# Improving a Three-Helix Binder, One Swap at a Time

Target, a DinB-like domain-containing protein from the Bacteroidota/Chlorobiota group (possibly one domain of it): MPDDATLREALVDQLAYLIDEIEMLRGRIDRVPASILEARPLPGDLSVKELFGLIATRDADVRLPLLRRMMAEAEPVFSPADDRALVQGGGWNDRSIEAILTELQAARRALVEAVQALPAAAWTRTARFGEASRSVYELLHAAIQQDADDLRTLGYRLYESNLSGRPQGLPK

Starting binder, a minibinder of 82 residues: SEEVIEELIELAEEFREAFKEIVKKYADKRDIEVLKLEELREFRKELRKIREKNPDDDDLFFFVLMLVGEIEEYFRELVEEV

Backbone model:
Amino acid sequence: MPDDATLREALVDQLAYLIDEIEMLRGRIDRVPASILEARPLPGDLSVKELFGLIATRDADVRLPLLRRMMAEAEPVFSPADDRALVQGGGWNDRSIEAILTELQAARRALVEAVQALPAAAWTRTARFGEASRSVYELLHAAIQQDADDLRTLGYRLYESNLSGRPQGLPK
Amino acid sequence: SEEVIEELIELAEEFREAFKEIVKKYADKRDIEVLKLEELREFRKELRKIREKNPDDDDLFFFVLMLVGEIEEYFRELVEEV
Repeated sequence: MPDDATLREALVDQLAYLIDEIEMLRGRIDRVPASILEARPLPGDLSVKELFGLIATRDADVRLPLLRRMMAEAEPVFSPADDRALVQGGGWNDRSIEAILTELQAARRALVEAVQALPAAAWTRTARFGEASRSVYELLHAAIQQDADDLRTLGYRLYESNLSGRPQGLPK
Repeated sequence: SEEVIEELIELAEEFREAFKEIVKKYADKRDIEVLKLEELREFRKELRKIREKNPDDDDLFFFVLMLVGEIEEYFRELVEEV
């Protein structure tokens, strides 16, 4: 049966996966026209560039600072930031996709390194989200789930825009 | 190519069925969540092998991003029902 050390290793491994995935994507996304990467297909949509920027911003400006507060304070109060507010003012559509991916990888690497440096006892430290307390375990698990949701959206956007009319094989 | 996309869909179905059996077999939700993470890791390893055999297929790389998200959502929903 899995133990706490196995769970910690699995969470770190999954968190770090994004760095490798972005590296594999880098050579393919260079061939996608900038107009596609910058388009907002429907009202309220973020562009592909902005979605990557959002991931980078969450890691650098939300998750890593919160983790540091959790190590310094008994139980910091955290208010989740709105996605549009996190992206606003970043100028992501004005930047090259290469620069955005490099920034994303750097932000995720910094987060992974900070988590890897935590002693085992630190993983039970909590932050308060409204009336609920969430541990480091729960925060990292939520981050991994959010990564999966983001990658699904990005994959759909990139696959559909790059496809010459072939139907998707998956439901929904 | 279409043939490789079908291979990925079949692989995803195999992992969906395998995880259903894990959820039936284990009673502890925490144990199931760890096994979820391990299954996702194995799925990503298999996807990497297929992508490496098809290095010039850009559509495949984008499809994989979508597929990983779909499988994770499926696993997450099964765990939430425990």

The site was mostly helical. Its greasy part included the target's Leu7, Leu11, Leu25, Leu158 and Tyr159. Around these lay acids (Asp13, Glu21, Asp149) and bases (Arg28, Arg31, Arg152). The binder met it with helices 2 and 3 and the loop between them. Helix 2 placed Leu37 against Ala10 and Leu11, while helix 3 laid Phe62 across a broad patch around Leu25 and Tyr159.

The poses and the binding outcomes here are all computer predictions, with no laboratory measurement behind them. Each step tested one or two swaps on the best design so far.

## Step 1: Phe62→Tyr

Phe62, on binder helix 3, packed against the target's Leu25, Arg28, Val32, Leu158, Tyr159 and Asn162. The swap to Tyr added a hydroxyl to the same ring.

With it, the binder was predicted to bind the target about as well as the best design so far, so Phe62 stayed. Tyr62 still covered Leu25, Leu158, Tyr159 and Asn162, but no longer Arg28 or Val32. The retained aromatic ring probably explains why so little changed.

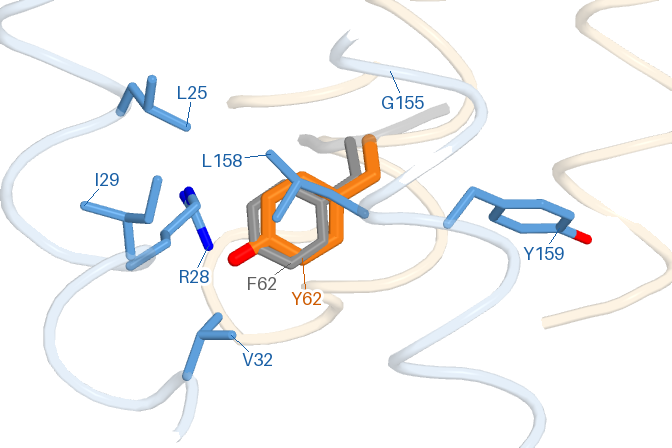
Phe62→Tyr beside the target's Leu25, Leu158 and Tyr159, with the old side chain in gray, the new one in orange and target residues in blue. Dashes in these pictures mark polar contacts in a single prediction; some don't hold up in repeat predictions, and the text doesn't count them.

## Step 2: Ile9→Glu and Arg48→Pro

Ile9, on binder helix 1, had no steady contact with the target. Arg48, on helix 2, only grazed the target's Met24.

Binding after the two swaps was predicted to be far worse than that of the best design so far, and neither was kept. Pro48 did pack against Met24, but the whole pose shifted, and Asp59 lost its hydrogen bond to the target's Asn162. Proline tends to disrupt helices, which may have contributed, though the pair cannot be separated.

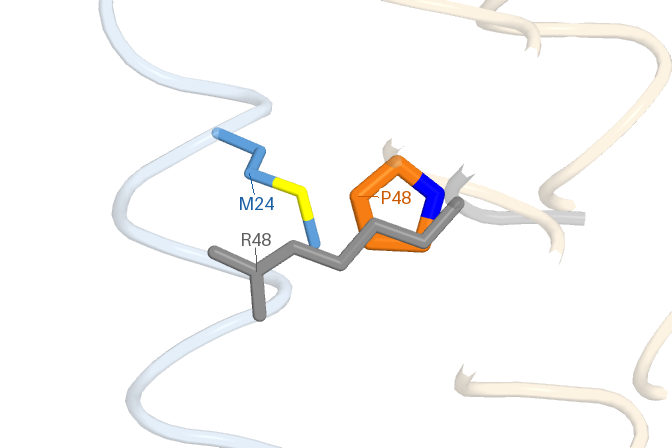
Arg48→Pro beside the target's Met24.

## Step 3: Asp59→Ser and Phe63→Tyr

Both residues sat on binder helix 3 and packed against the target's Tyr159. Asp59 also hydrogen-bonded to Asn162.

This double mutant was classed, by prediction, as affinity-enhancing. It became the best design so far, and both swaps were carried forward. Ser59 kept the packing and the hydrogen bond, and Tyr63 still packed on Tyr159. Elsewhere, Leu37 reached the target's Gln14 and Arg76 gained a hydrogen bond to the backbone of Gln145, while Glu33 and Lys36 lost theirs to His141. The contacts do not say which swap helped, or why.

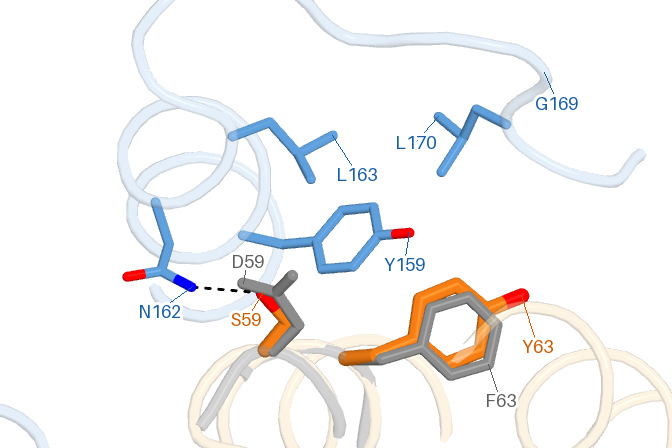
Asp59→Ser and Phe63→Tyr beside the target's Tyr159 and Asn162.

## Step 4: Leu37→Glu and Glu72→Lys

Leu37, on binder helix 2, packed on the target's Ala10, Leu11 and Gln14. Glu72, on helix 3, packed on Gln145 and Ala148, with its negative charge close to that of Asp149.

Once both swaps were in place, binding was expected to fall far below that of the best design so far, and they were dropped. Glu37 hydrogen-bonded to Gln14 but lost Leu11, and Lys72 kept only Ala148. The salt bridges from Arg44 to Asp13 and from Arg76 to Asp149 also vanished. A charged side chain is a poor match for a greasy neighbor like Leu11, a likely part of the cost, though Lys72 may share the blame.

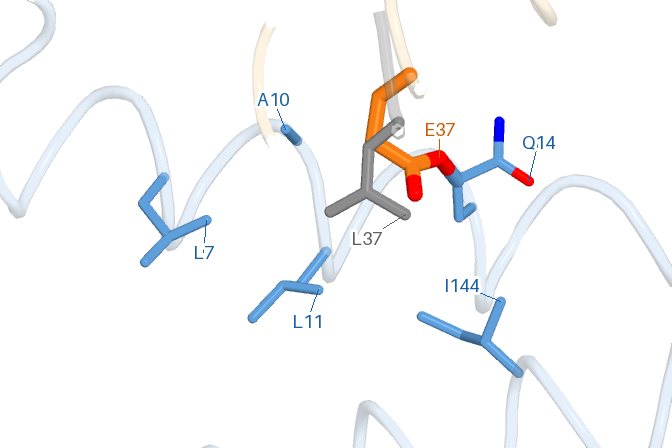
Leu37→Glu beside the target's Ala10, Leu11 and Gln14.

## Step 5: Glu72→Asn

Here Glu72 was swapped alone. As before, it packed on the target's Gln145 and Ala148, near the like charge of Asp149.

The variant was predicted to bind the target more loosely, so Glu72 stayed. Asn72 touched only Ala148. Glu33 and Lys36 gained hydrogen bonds to His141, but Arg44 lost its salt bridge with Asp13. Asn is shorter than Glu, which may be why it covered less. Removing the like charge brought no predicted benefit.

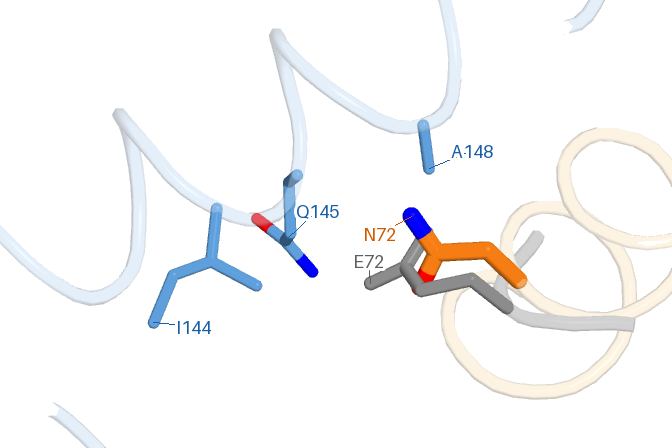
Glu72→Asn beside the target's Ile144, Gln145 and Ala148.

## Step 6: Phe61→Thr

Phe61, on binder helix 3, packed on the target's Met24 and Arg28.

Binding after this swap was predicted to be on par with that of the best design so far, and Phe61 was retained. The smaller Thr61 packed on Leu25 and Arg28. Glu33 and Lys36 gained hydrogen bonds to His141, and Arg48 packed on Met24, which may have made up for the lost ring.

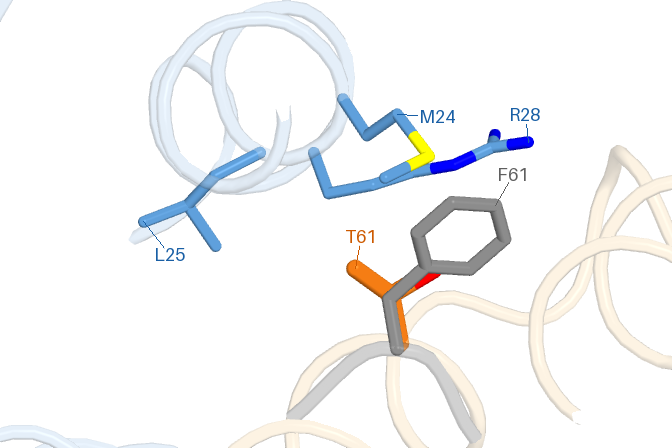
Phe61→Thr beside the target's Met24, Leu25 and Arg28.

## Step 7: Lys36→His and Arg44→Tyr

Both residues sat on binder helix 2. Lys36 only brushed the target's His141 and Gln145. Arg44 made a salt bridge with Asp13, a hydrogen bond to Gln14 and packing contact with Tyr17.

The predicted class was affinity-neutral, and neither swap was carried forward. His36 made the same faint contacts as Lys36. Tyr44 gave up the salt bridge but packed on Gln14, Tyr17 and Glu21, and Arg48 formed a new salt bridge with Glu21. Aromatic packing may have stood in for the lost charge pair.

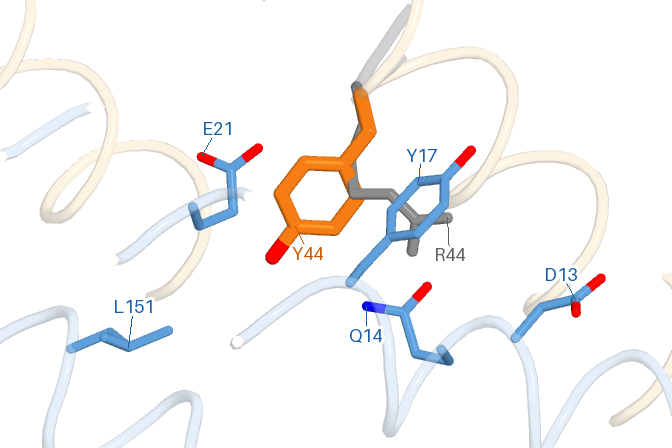
Arg44→Tyr beside the target's Asp13, Gln14, Tyr17 and Glu21.

## Step 8: Glu72→Tyr and Arg76→Thr

Both positions lay on binder helix 3. Glu72 packed on the target's Gln145 and Ala148. Arg76 packed on Gln145, hydrogen-bonded to its backbone and formed a salt bridge with Asp149.

With both swaps made, binding was expected to stay level with that of the best design so far, which remained unchanged. Tyr72 covered Ile144, Gln145 and Ala148, while Thr76 scarcely reached Gln145. The larger Tyr may have offset what the shorter Thr gave up.

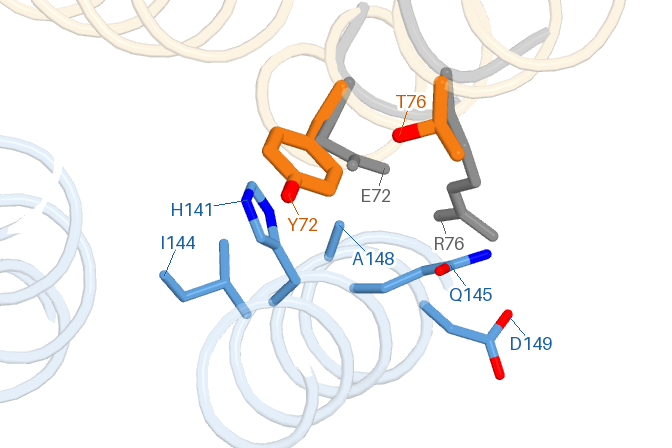
Glu72→Tyr and Arg76→Thr beside the target's Ile144, Gln145, Ala148 and Asp149.

## Step 9: Arg51→Gln and Phe62→Ile

Arg51, on binder helix 2, formed a salt bridge with the target's Glu21 and packed on Met24. Phe62 covered its patch from Leu25 to Asn162.

This binder was predicted to bind the target more loosely, and both swaps were discarded. Gln51 kept Met24 but not the salt bridge. Ile62 packed on Gly155, Leu158, Tyr159 and Leu163, losing Leu25, Arg28, Val32 and Asn162. A neutral side chain cannot form a salt bridge, and Ile has no ring; either loss could have mattered.

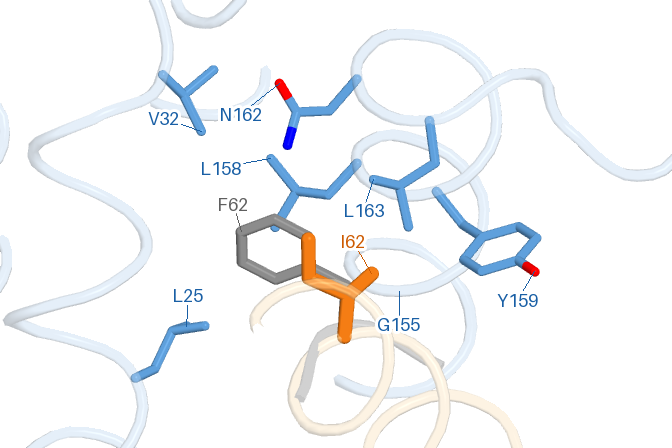
Phe62→Ile beside the target's Leu25, Leu158, Tyr159 and Leu163.

## Step 10: Met66→Tyr

Met66, on binder helix 3, packed on the target's Gly155 and Tyr156.

Binding after this swap was predicted to be better than that of the best design so far. Tyr66 was carried forward, joining Ser59 and Tyr63. It held Gly155 and Tyr156 and added Arg152. Nearby, Glu70 gained a salt bridge with Arg152, Phe62 reached Ile29, and Ile5 on helix 1 packed on Tyr159. The larger, aromatic side chain probably helped by covering more of the target.

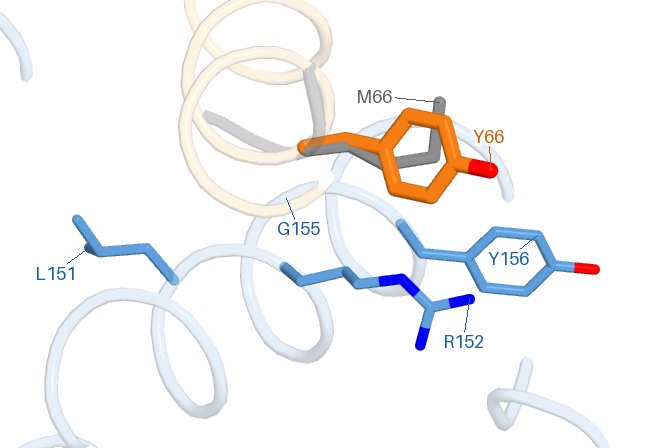
Met66→Tyr beside the target's Arg152, Gly155 and Tyr156.

## Step 11: Ala12→Phe and Gly69→Ala

Ala12, on binder helix 1, had no steady target contact. Gly69, on helix 3, skimmed the target's Ala148 and Arg152.

The double mutant was classed, by prediction, as affinity-reducing, and it was set aside. Phe12 still found no steady contact, while Ala69 packed on Ala148, Leu151 and Arg152. Ser59 lost its hydrogen bond to Asn162, and Leu65 its contact with Leu25. The contacts do not show which swap was responsible.

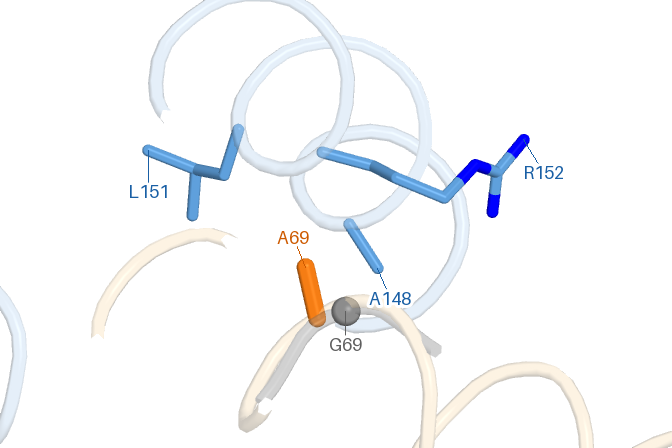
Gly69→Ala beside the target's Ala148, Leu151 and Arg152.

## Step 12: Leu40→Asp and Gly69→Val

Leu40, on binder helix 2, lightly touched the target's Gln14. Gly69 sat close to Ala148 and Arg152, as before.

With these two swaps, binding was expected to drop far below that of the best design so far, and both were rejected. The model gave no reliable placement for this variant, so its new contacts cannot be read. Val is bulkier than Gly and Asp adds a charge; either might have upset the fit.

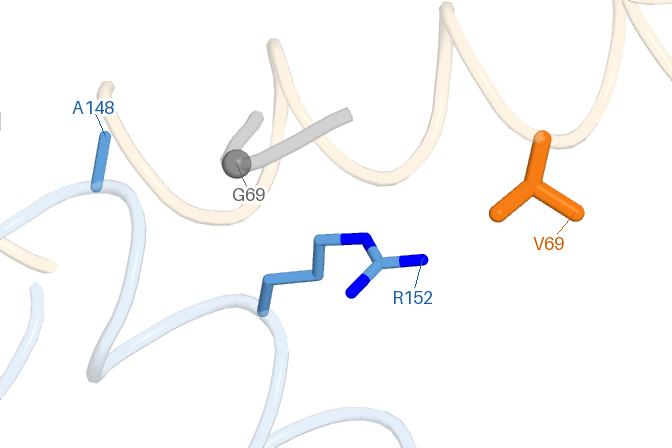
Gly69→Val, laid onto the earlier design's pose, beside the target's Ala148 and Arg152.

## Step 13: Phe61→Ala and Arg76→Gln

Phe61 packed on the target's Met24 and Arg28. Arg76 still had its salt bridge with Asp149 and its hydrogen bond to the backbone of Gln145.

The pair was predicted to bind the target much like the best design so far, and was not adopted. Ala61 kept only Arg28, and Gln76 kept only packing on Gln145. Asp58 gained a salt bridge with Arg28, and Leu65 reached Leu151 and Leu154, possible compensation for the trimmed side chains.

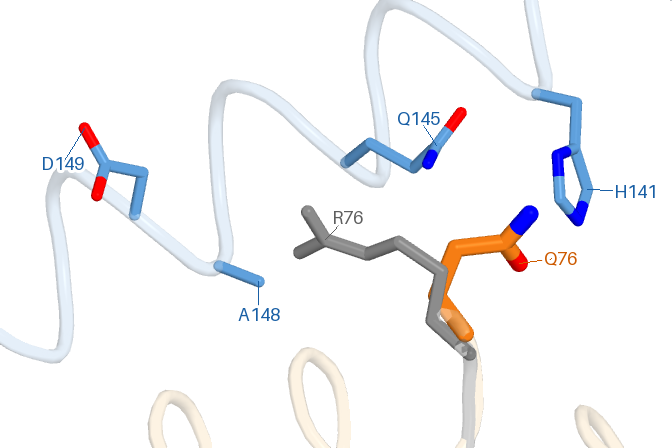
Arg76→Gln, from the variant with Phe61→Ala, beside the target's Gln145 and Asp149.

## Step 14: Gly69→Ala and Arg76→Gln

Gly69 grazed the target's Ala148 and Arg152, and Arg76 had the same bonds to Gln145 and Asp149 as in the previous step.

Binding after these swaps was predicted to be on par with that of the best design so far, which stood. Ala69 packed on Ala148, Leu151 and Arg152. Gln76 hydrogen-bonded to Gln145 and packed on it, without the salt bridge. Ala is only slightly larger than Gly, so it may simply have fitted here.

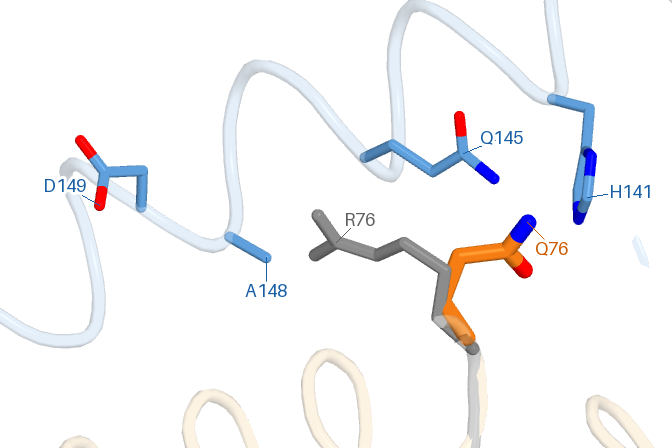
Arg76→Gln, from the variant with Gly69→Ala, beside the target's Gln145 and Asp149.

## Step 15: Phe62→Leu

Phe62, now tested alone again, packed on the target's Leu25, Ile29, Val32, Leu158, Tyr159 and Asn162.

This mutant was classed, by prediction, as strongly affinity-reducing, and Phe62 stayed. Leu62 held only Leu158 and Tyr159. Leu37 also lost Gln14, and Ser59 its hydrogen bond to Asn162. Leu is greasy but smaller and has no ring, which probably left much of the patch uncovered.

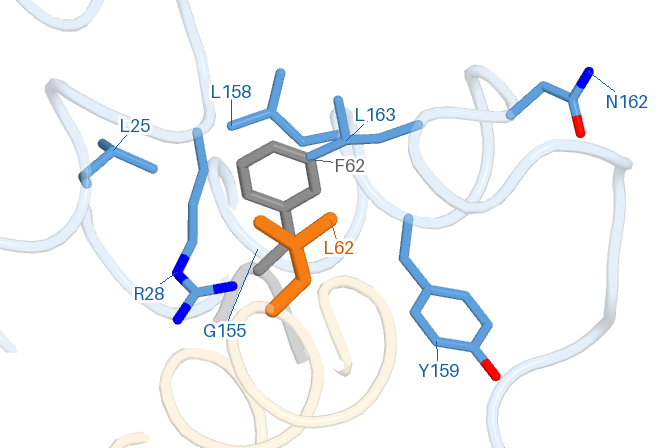
Phe62→Leu beside the target's Leu25, Leu158, Tyr159 and Asn162.

## Step 16: Val34→Leu

Val34, on binder helix 2, packed on the target's Pro2 and Leu7.

Once this swap was made, binding was expected to stay level with that of the best design so far, so Val34 remained. Leu34 kept both contacts and added Thr6. One greasy side chain had replaced another, which fits the small effect.

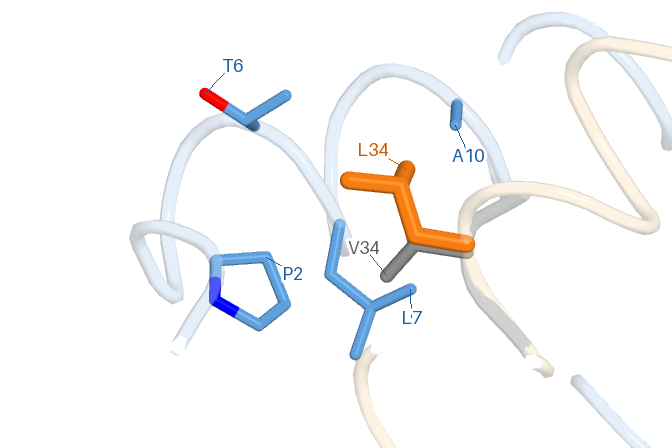
Val34→Leu beside the target's Pro2, Thr6 and Leu7.

## Step 17: Glu33→Asn and Val34→Leu

Glu33, on binder helix 2, packed on the target's His141, and Val34 on Pro2 and Leu7.

The double swap was predicted to bind the target about as the best design so far did, and was not carried forward. Asn33 still packed on His141, and Leu34 again touched Pro2, Thr6 and Leu7. The negative charge at position 33 seems to have mattered little.

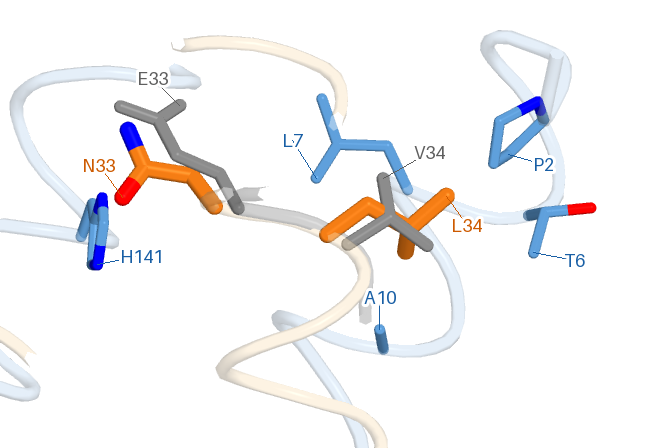
Glu33→Asn and Val34→Leu beside the target's Pro2, Thr6, Leu7 and His141.

## Step 18: Glu73→Leu

Glu73, on binder helix 3, formed a salt bridge with the target's Arg152.

Binding after the swap was predicted to be on par with that of the best design so far, and Glu73 was kept. Leu73 packed on Arg152 instead. That packing may have made up for the lost charge pair.

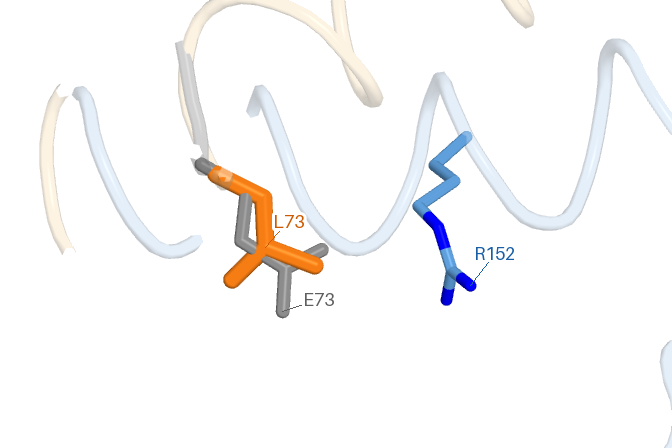
Glu73→Leu beside the target's Arg152.

## The final design

The overall best was the design reached in step 10, carrying Asp59→Ser, Phe63→Tyr and Met66→Tyr. It was predicted to bind better than the starting binder.

Final binder: SEEVIEELIELAEEFREAFKEIVKKYADKRDIEVLKLEELREFRKELRKIREKNPDDDSLFFYVLYLVGEIEEYFRELVEEV

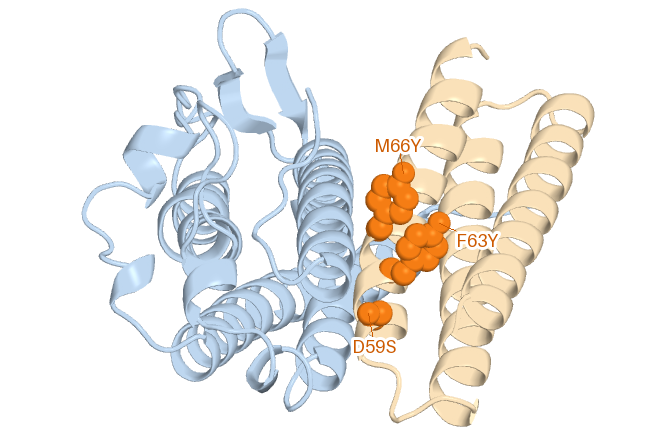
The whole final complex, with the target in pale blue, the binder in pale orange and the side chains that differ from the start as orange spheres.

## What this target wants from a binder

The predictions favor a large aromatic side chain at binder position 62, over the target's Leu25, Leu158 and Tyr159. Phe and Tyr ranked alike, Leu alone was far worse, and Ile was worse alongside a second swap. Position 66 favors Tyr, which reaches Arg152 as well as Gly155 and Tyr156. Ser59 with Tyr63 is favored as a pair; their separate shares are unknown.

On helix 2, a greasy residue at 37 suits Ala10 and Leu11, though Glu was tried there only with a second swap. Position 34 accepts Val or Leu. Arg41, Arg44 and Arg51 face target acids, but Tyr44 held level in a pair, so that charge may be replaceable.

Other positions look forgiving. Thr61 ranked level, as did Leu73, and position 76 tolerated Thr or Gln in pairs. Position 72 is less clear: Asn was worse, yet Tyr held level in a pair.

The predictions advise against shrinking position 62. They also give reason for caution, unproven because the swaps came in pairs, about proline at 48, an acid at 37 or 40, and Val at 69.